Engineer: How does a small protein grip a site made mostly of loops, where aromatic rings sit among charged side chains that would readily stay in water? The target is the NlpC/P60 domain of YafL, a probable endopeptidase from Escherichia coli, and every mutation is made in an 85-residue minibinder.

The target sequence: HNITEVAIHRLEQQLGKPYVWGGTRPDKGFDCSGLVFYAYNKILEAKLPRTANEMYHYRRATIVANNDLRRGDLLFFHIHSREIADHMGVYLGDGQFIESPRTGETIRISRLAEPFWQDHFLGARRIL

The starting binder, our first baseline: MSKKKEKMMERFLELMKELEEQGVELTVEQIQDPMSPQYRDIERFFDIVDDEGDEKKAYALLKEQAGPQYEALKAVLDKVIEEVK

Analyst: All the structures and outcomes here are computed predictions, and none is a measurement. At the start, the binder's Val28, Ile31, Gln38, Ala66, Gln69 and Leu73 gather around target Trp21. Nearby, binder Glu25 forms salt bridges with target Arg25 and Lys28.

Engineer: Where does the variant with Glu25Tyr, Thr27Tyr and Gly67Ser belong: stronger binder, weaker binder or no change?

Analyst: Predicted to be a far weaker binder. Of these loop residues, Glu25 supplies salt bridges, Thr27 has no steady contact and Gly67 grazes target Thr103. The variant has no reliable placement on the target. Lost charge pairing and added bulk could both contribute.

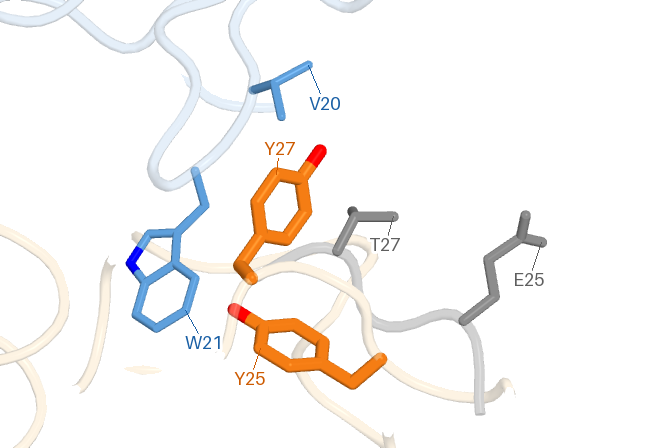
Glu25Tyr and Thr27Tyr, with the old binder overlaid on the new pose, old side chains in gray, new ones in orange, and target Val20 and Trp21 in blue. The close-ups each come from a single predicted structure, whose polar contacts are dashed; only those that persist from model to model count as bonds in the text.

Engineer: Does binding get worse or better with Gln30His, Ala66Tyr and Leu73Met?

Analyst: Much worse, by prediction. In the baseline, Gln30 on helix 2 hydrogen-bonds to target Asp31 and rests against target Arg50 and Thr51, while the other two touch target Trp21. No dependable pose emerges afterward. Tyrosine might crowd the tryptophan, but the mutations cannot be judged separately.

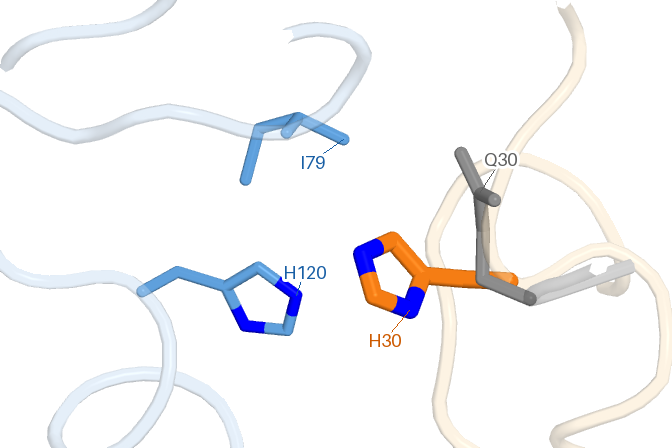
Gln30His with target Ile79 and His120, the old binder overlaid on the new pose.

Engineer: Should I expect Gln30Thr, Asp41Pro and Gln65Glu to leave binding intact, or change it?

Analyst: Expect a large change for the worse. The original residues hydrogen-bond to target Asp31, Trp21 and Thr103 respectively, and the variant's position is uncertain. Proline lacks a backbone amide hydrogen and could distort helix 3, which makes it one suspect.

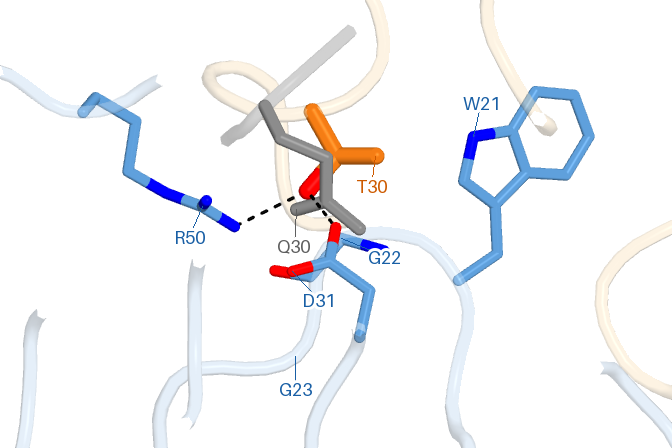
Gln30Thr with target Trp21, Asp31 and Arg50, the old binder overlaid on the new pose.

Engineer: If we swap in Gln65Glu alone, does the binder hold on any differently?

Analyst: Not really; the predicted hold is about the same. This helix 4 residue keeps its backbone hydrogen bond with target Thr103 and adds a salt bridge to target Arg102. Meanwhile, binder Glu25 loses target Lys28 and binder Ile31 leaves target Trp21, perhaps offsetting the gain. The baseline stays.

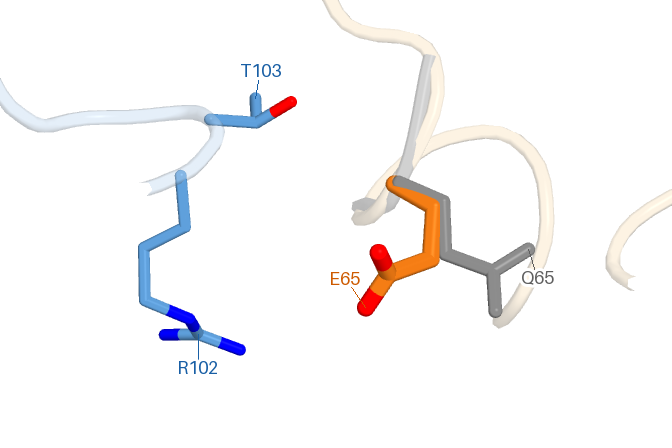
Gln65Glu with target Arg102 and Thr103.

Engineer: What do Gln30Asp, Gln65Ser and Ala66Tyr do to affinity?

Analyst: They sharply reduce predicted affinity. The baseline residues reach target Asp31, Thr103 and Trp21, but the variant settles into no convincing arrangement. An aspartate could be repelled by target Asp31, and tyrosine may again be too large for alanine's place.

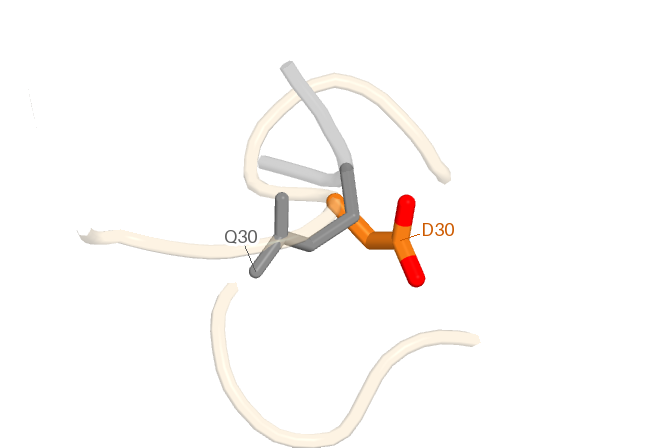
Gln30Asp, the old binder overlaid on the new pose, with no target residue near enough to draw.

Engineer: Sort Lys3Glu with Gln65Glu: stronger, weaker or unchanged?

Analyst: Stronger, as modelled, and this becomes the baseline. Binder Glu65 keeps the backbone bond with target Thr103, and position 3, on helix 1, has no steady contact before or after. Binder Glu25, Glu29 and Asp33 gain packing against target Arg25, Arg50 and Thr51 respectively, while binder Ala66 leaves the tryptophan. Since Gln65Glu alone is neutral, Lys3Glu seems to matter, by itself or in combination, though no direct contact explains how.

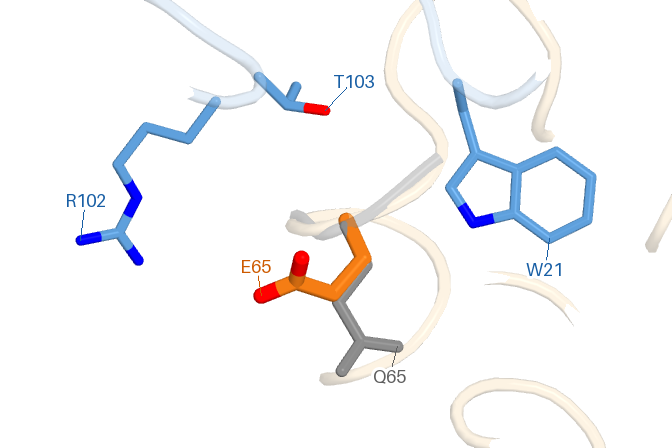
Gln65Glu with target Trp21, Arg102 and Thr103.

Engineer: From that baseline, is binding worse or better with Gln30Glu and Arg40Lys?

Analyst: Worse, the prediction says. Binder Gln30 now hydrogen-bonds to target Asp31 and Arg50, and Arg40, on helix 3, skims target His80, Ser81, Ile84 and Asp86. The new contacts are too uncertain to read. Glutamate trades glutamine's hydrogen-bond donor for a negative charge, plausibly a poor match for the target's aspartate, but Arg40Lys may contribute.

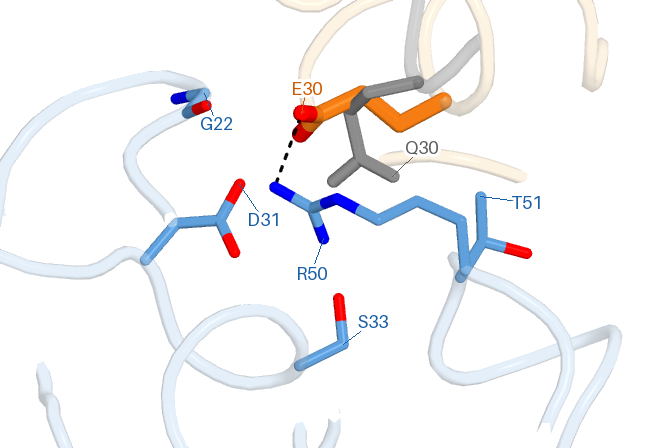
Gln30Glu with target Asp31, Arg50 and Thr51.

Engineer: Would Thr27Gly, Gln30Leu and Arg40Ile leave binding intact?

Analyst: They are predicted to change it greatly, for the worse. Binder Thr27 only brushes target Gly22, Thr24 and Arg50, and binder Arg40 is similarly peripheral. Leucine cannot make glutamine's side-chain hydrogen bonds, and glycine may loosen the loop. Without a trustworthy pose, the cause stays open.

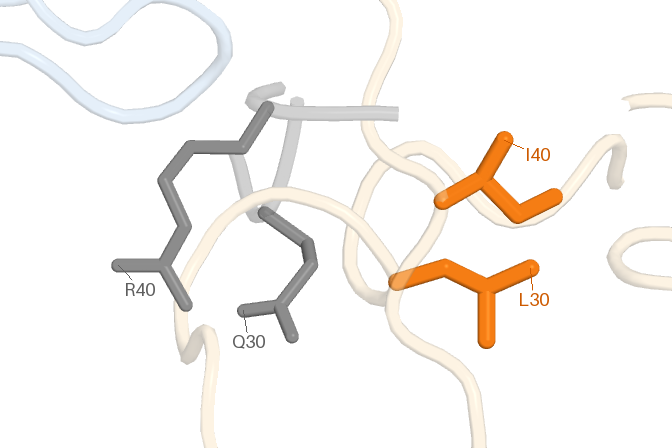
Gln30Leu and Arg40Ile, the old binder overlaid on the new pose, with no target residue within drawing range.

Engineer: With Thr27Asp, Gln30Thr and Arg40Ile, does the binder hold on differently?

Analyst: Yes, it loses much of its predicted hold. The same baseline contacts are at stake, and again no clear docking replaces them. Threonine and isoleucine both branch close to the backbone, which helices tend to disfavor, but nothing here singles out one mutation.

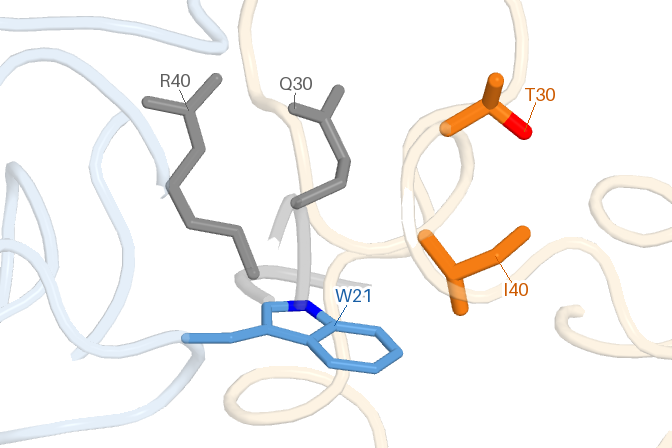
Gln30Thr and Arg40Ile with target Trp21, the old binder overlaid on the new pose.

Engineer: What happens to affinity with Glu25Asp and Gln38Gly?

Analyst: Computed affinity falls steeply. Binder Glu25 pairs with target Arg25, while Gln38, on helix 3, hydrogen-bonds to target Tyr19 and Asp31 and lies against target Trp21 and Gly22. The variant cannot be placed reliably. Glycine removes that well-connected side chain and may destabilize the helix, so it is the likelier cause.

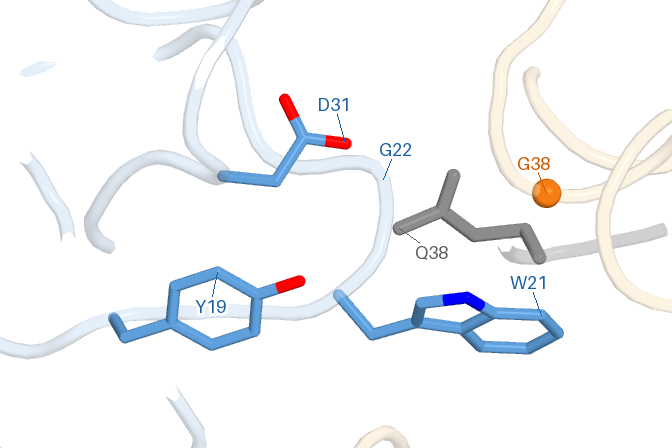
Gln38Gly with target Tyr19, Trp21, Gly22 and Asp31.

Engineer: Which bin takes Tyr70Phe: stronger, weaker or no change?

Analyst: Essentially no predicted change, so it is not carried forward. Neither ring at this helix 5 position steadily touches the target. Elsewhere, gains such as binder Val28 and Ala66 meeting target Trp21 may balance the loss of binder Glu25 and Glu29 contacts with target Arg25 and Arg50.

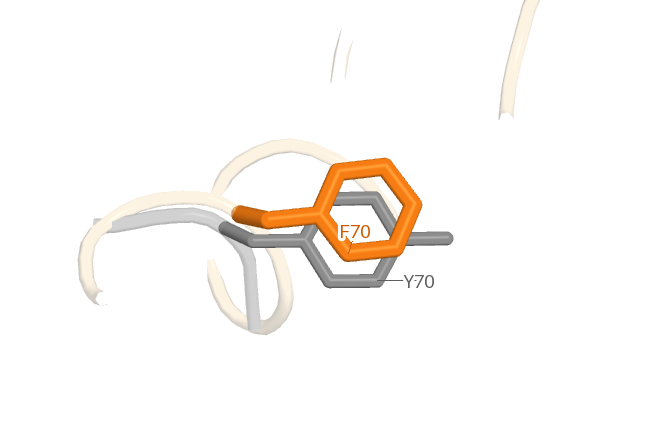
Tyr70Phe, with no target residue close enough to draw.

Engineer: Do Glu29Asp, Ser36Tyr and Glu64Leu make binding worse or better?

Analyst: Far worse, as computed. Binder Glu29 leans on target Arg50, while binder Ser36 and Glu64 only graze target Thr51 and Thr103. The variant has no credible bound arrangement. A shorter acid may lose reach, or tyrosine may overfill its loop position, but neither idea is tested alone.

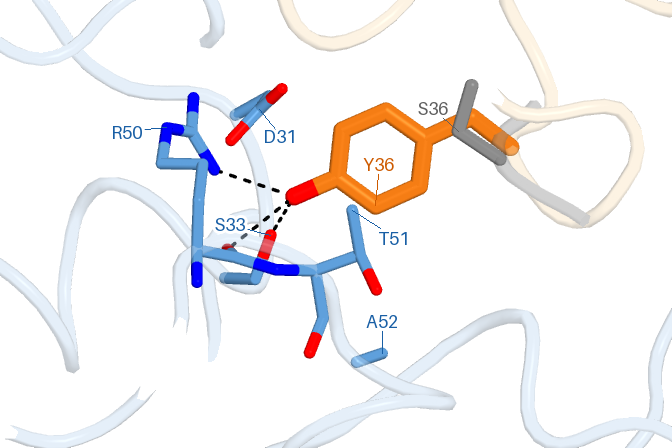
Ser36Tyr with target Asp31, Arg50 and Thr51.

Engineer: Should I expect Gln30Val to leave binding intact, or change it?

Analyst: Expect a change for the better, and it joins the baseline. Valine gives up the hydrogen bonds to target Asp31 and Arg50 but still rests against the arginine. Binder Thr27 and Arg40 gain packing with target Gly22 and His80, although binder Gln38 loses its bond to target Tyr19. A compact nonpolar group may let its neighbors settle while costing less to strip of water. Lost glutamine bonds alone therefore cannot explain the earlier results at this position.

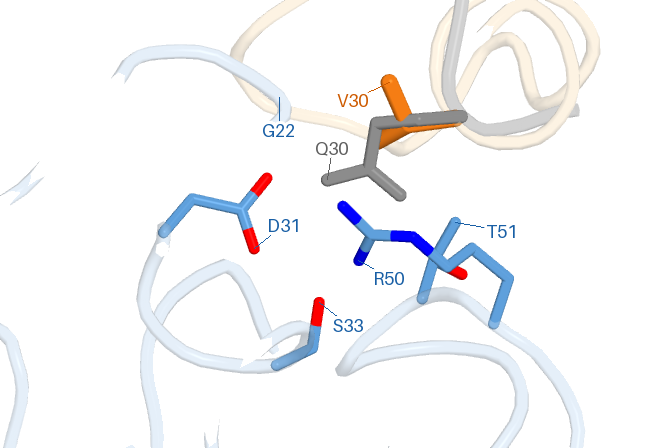
Gln30Val with target Gly22, Asp31, Arg50 and Thr51.

Engineer: If we now swap in Arg40Leu, is the hold any different?

Analyst: Yes, the modelled hold weakens. Arginine lies against target His80 and forms a salt bridge with target Asp86, whereas leucine makes no lasting contact. New packing elsewhere, against target Trp21 and Thr51, apparently does not compensate. This position seems to benefit from reach and positive charge.

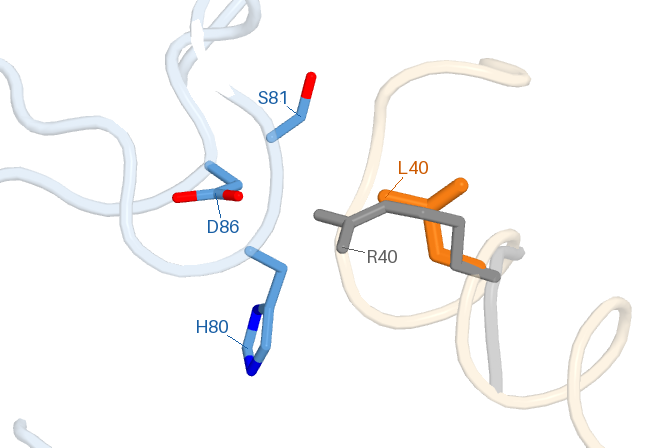
Arg40Leu with target His80, Ser81 and Asp86.

Engineer: What does Met35Asn do to affinity?

Analyst: It leaves predicted affinity about where it is, and the baseline stands. Either side chain in this loop sits against target Asn53 and Ile84, suggesting that methionine's hydrophobic length is dispensable. Among other shifts, binder Arg40 exchanges its salt bridge for a hydrogen bond to the backbone of target His80.

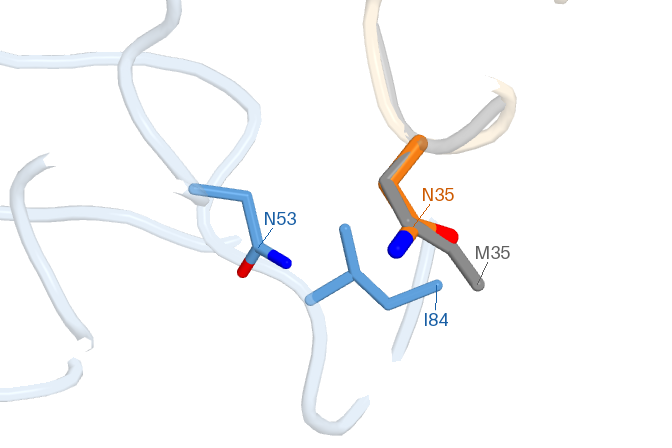
Met35Asn with target Asn53 and Ile84.

Engineer: How would you sort Glu25Asp with Met35Asn: stronger, weaker or unchanged?

Analyst: About unchanged in the prediction, so neither is adopted here. Aspartate keeps the salt bridges to target Arg25 and Lys28, though it loses glutamate's packing against the arginine, and asparagine keeps methionine's partners. Charge may matter more than length at binder position 25. That also points toward Gln38Gly in the earlier pair, although the baseline differs.

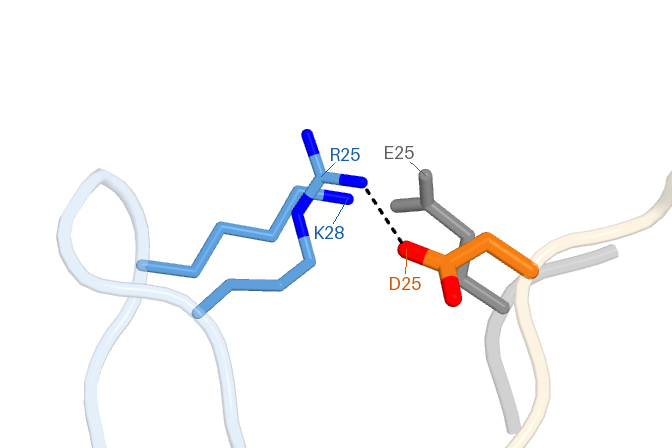
Glu25Asp with target Arg25 and Lys28.

Engineer: Is binding worse or better with Thr27Asp, Gln32Lys and Met35Asn?

Analyst: Better, according to the prediction, and all three enter the baseline. Binder Thr27 touches target Gly22 and hydrogen-bonds to its backbone; aspartate instead meets target Thr24 and forms a salt bridge with target Arg50. Binder position 32 has no steady contact either way, and position 35 keeps its partners. Binder Leu26 also reaches target Trp21, and binder Gln38 regains target Tyr19, while binder Arg40 slips off target His80. The new charge pair is a plausible cause, but Thr27Asp is never isolated, and it also appears in a variant that fares badly.

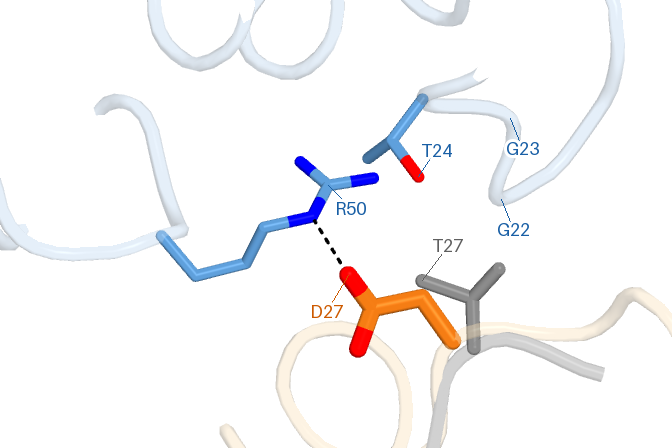
Thr27Asp with target Gly22, Thr24 and Arg50.

Engineer: Would Asp41Gln leave binding intact, or change it?

Analyst: Change it for the worse, as modelled, so aspartate stays. Both residues hydrogen-bond from helix 3 to target Trp21. In the variant, however, binder Glu25 loses its salt bridge with target Lys28 and lies near the like charge of target Asp27. That shift may matter, or a charged acceptor may suit the tryptophan's ring NH better.

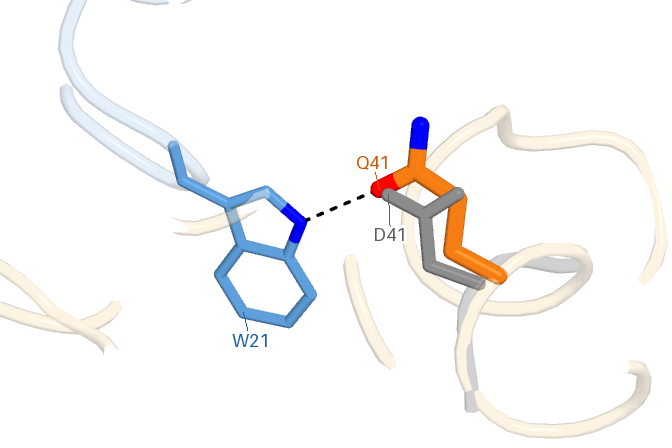
Asp41Gln with target Trp21.

Engineer: Which design comes out best overall?

Analyst: The one carrying Lys3Glu, Thr27Asp, Gln30Val, Gln32Lys, Met35Asn and Gln65Glu. It is predicted to bind far better than the start, with moderate confidence in its interface.

Its sequence: MSEKKEKMMERFLELMKELEEQGVELDVEVIKDPNSPQYRDIERFFDIVDDEGDEKKAYALLKEEAGPQYEALKAVLDKVIEEVK

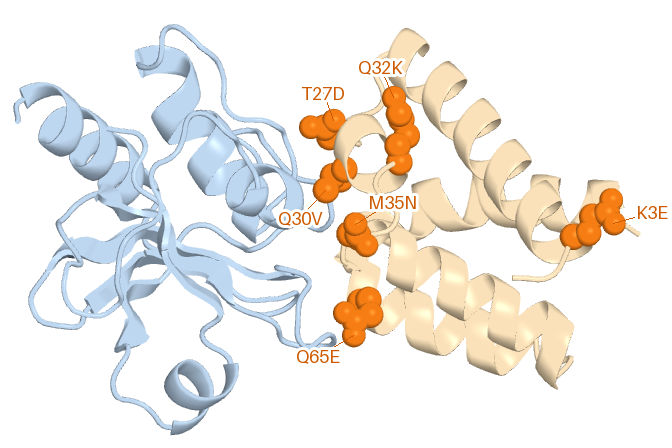
The whole final complex, with the target in pale blue, the binder in pale orange and side chains that differ from the start as orange spheres.

Engineer: What does this target want from a binder?

Analyst: The predictions favor surrounding target Trp21 with nonpolar side chains, here binder Leu26, Ile31, Ile42 and Leu73, supported by polar ones. Binder Asp41 hydrogen-bonds to that tryptophan, Gln69 to its backbone, and Gln38 to target Tyr19 and Asp31. Around this center, they favor acids at binder positions 25 and 27, facing target Lys28 and Arg50, and a compact valine at 30 against target Arg50 and Thr51.

Binder position 35 accepts methionine or asparagine, and 65 keeps its backbone bond with glutamine or glutamate. Arginine is preferred to leucine at 40, although it is not among the final design's steady contacts. The predictions also argue against glutamine at 41 and, less firmly because the mutations come in groups, against acids at 30, tyrosine at 27, 36 or 66, and glycine or proline in helix 3.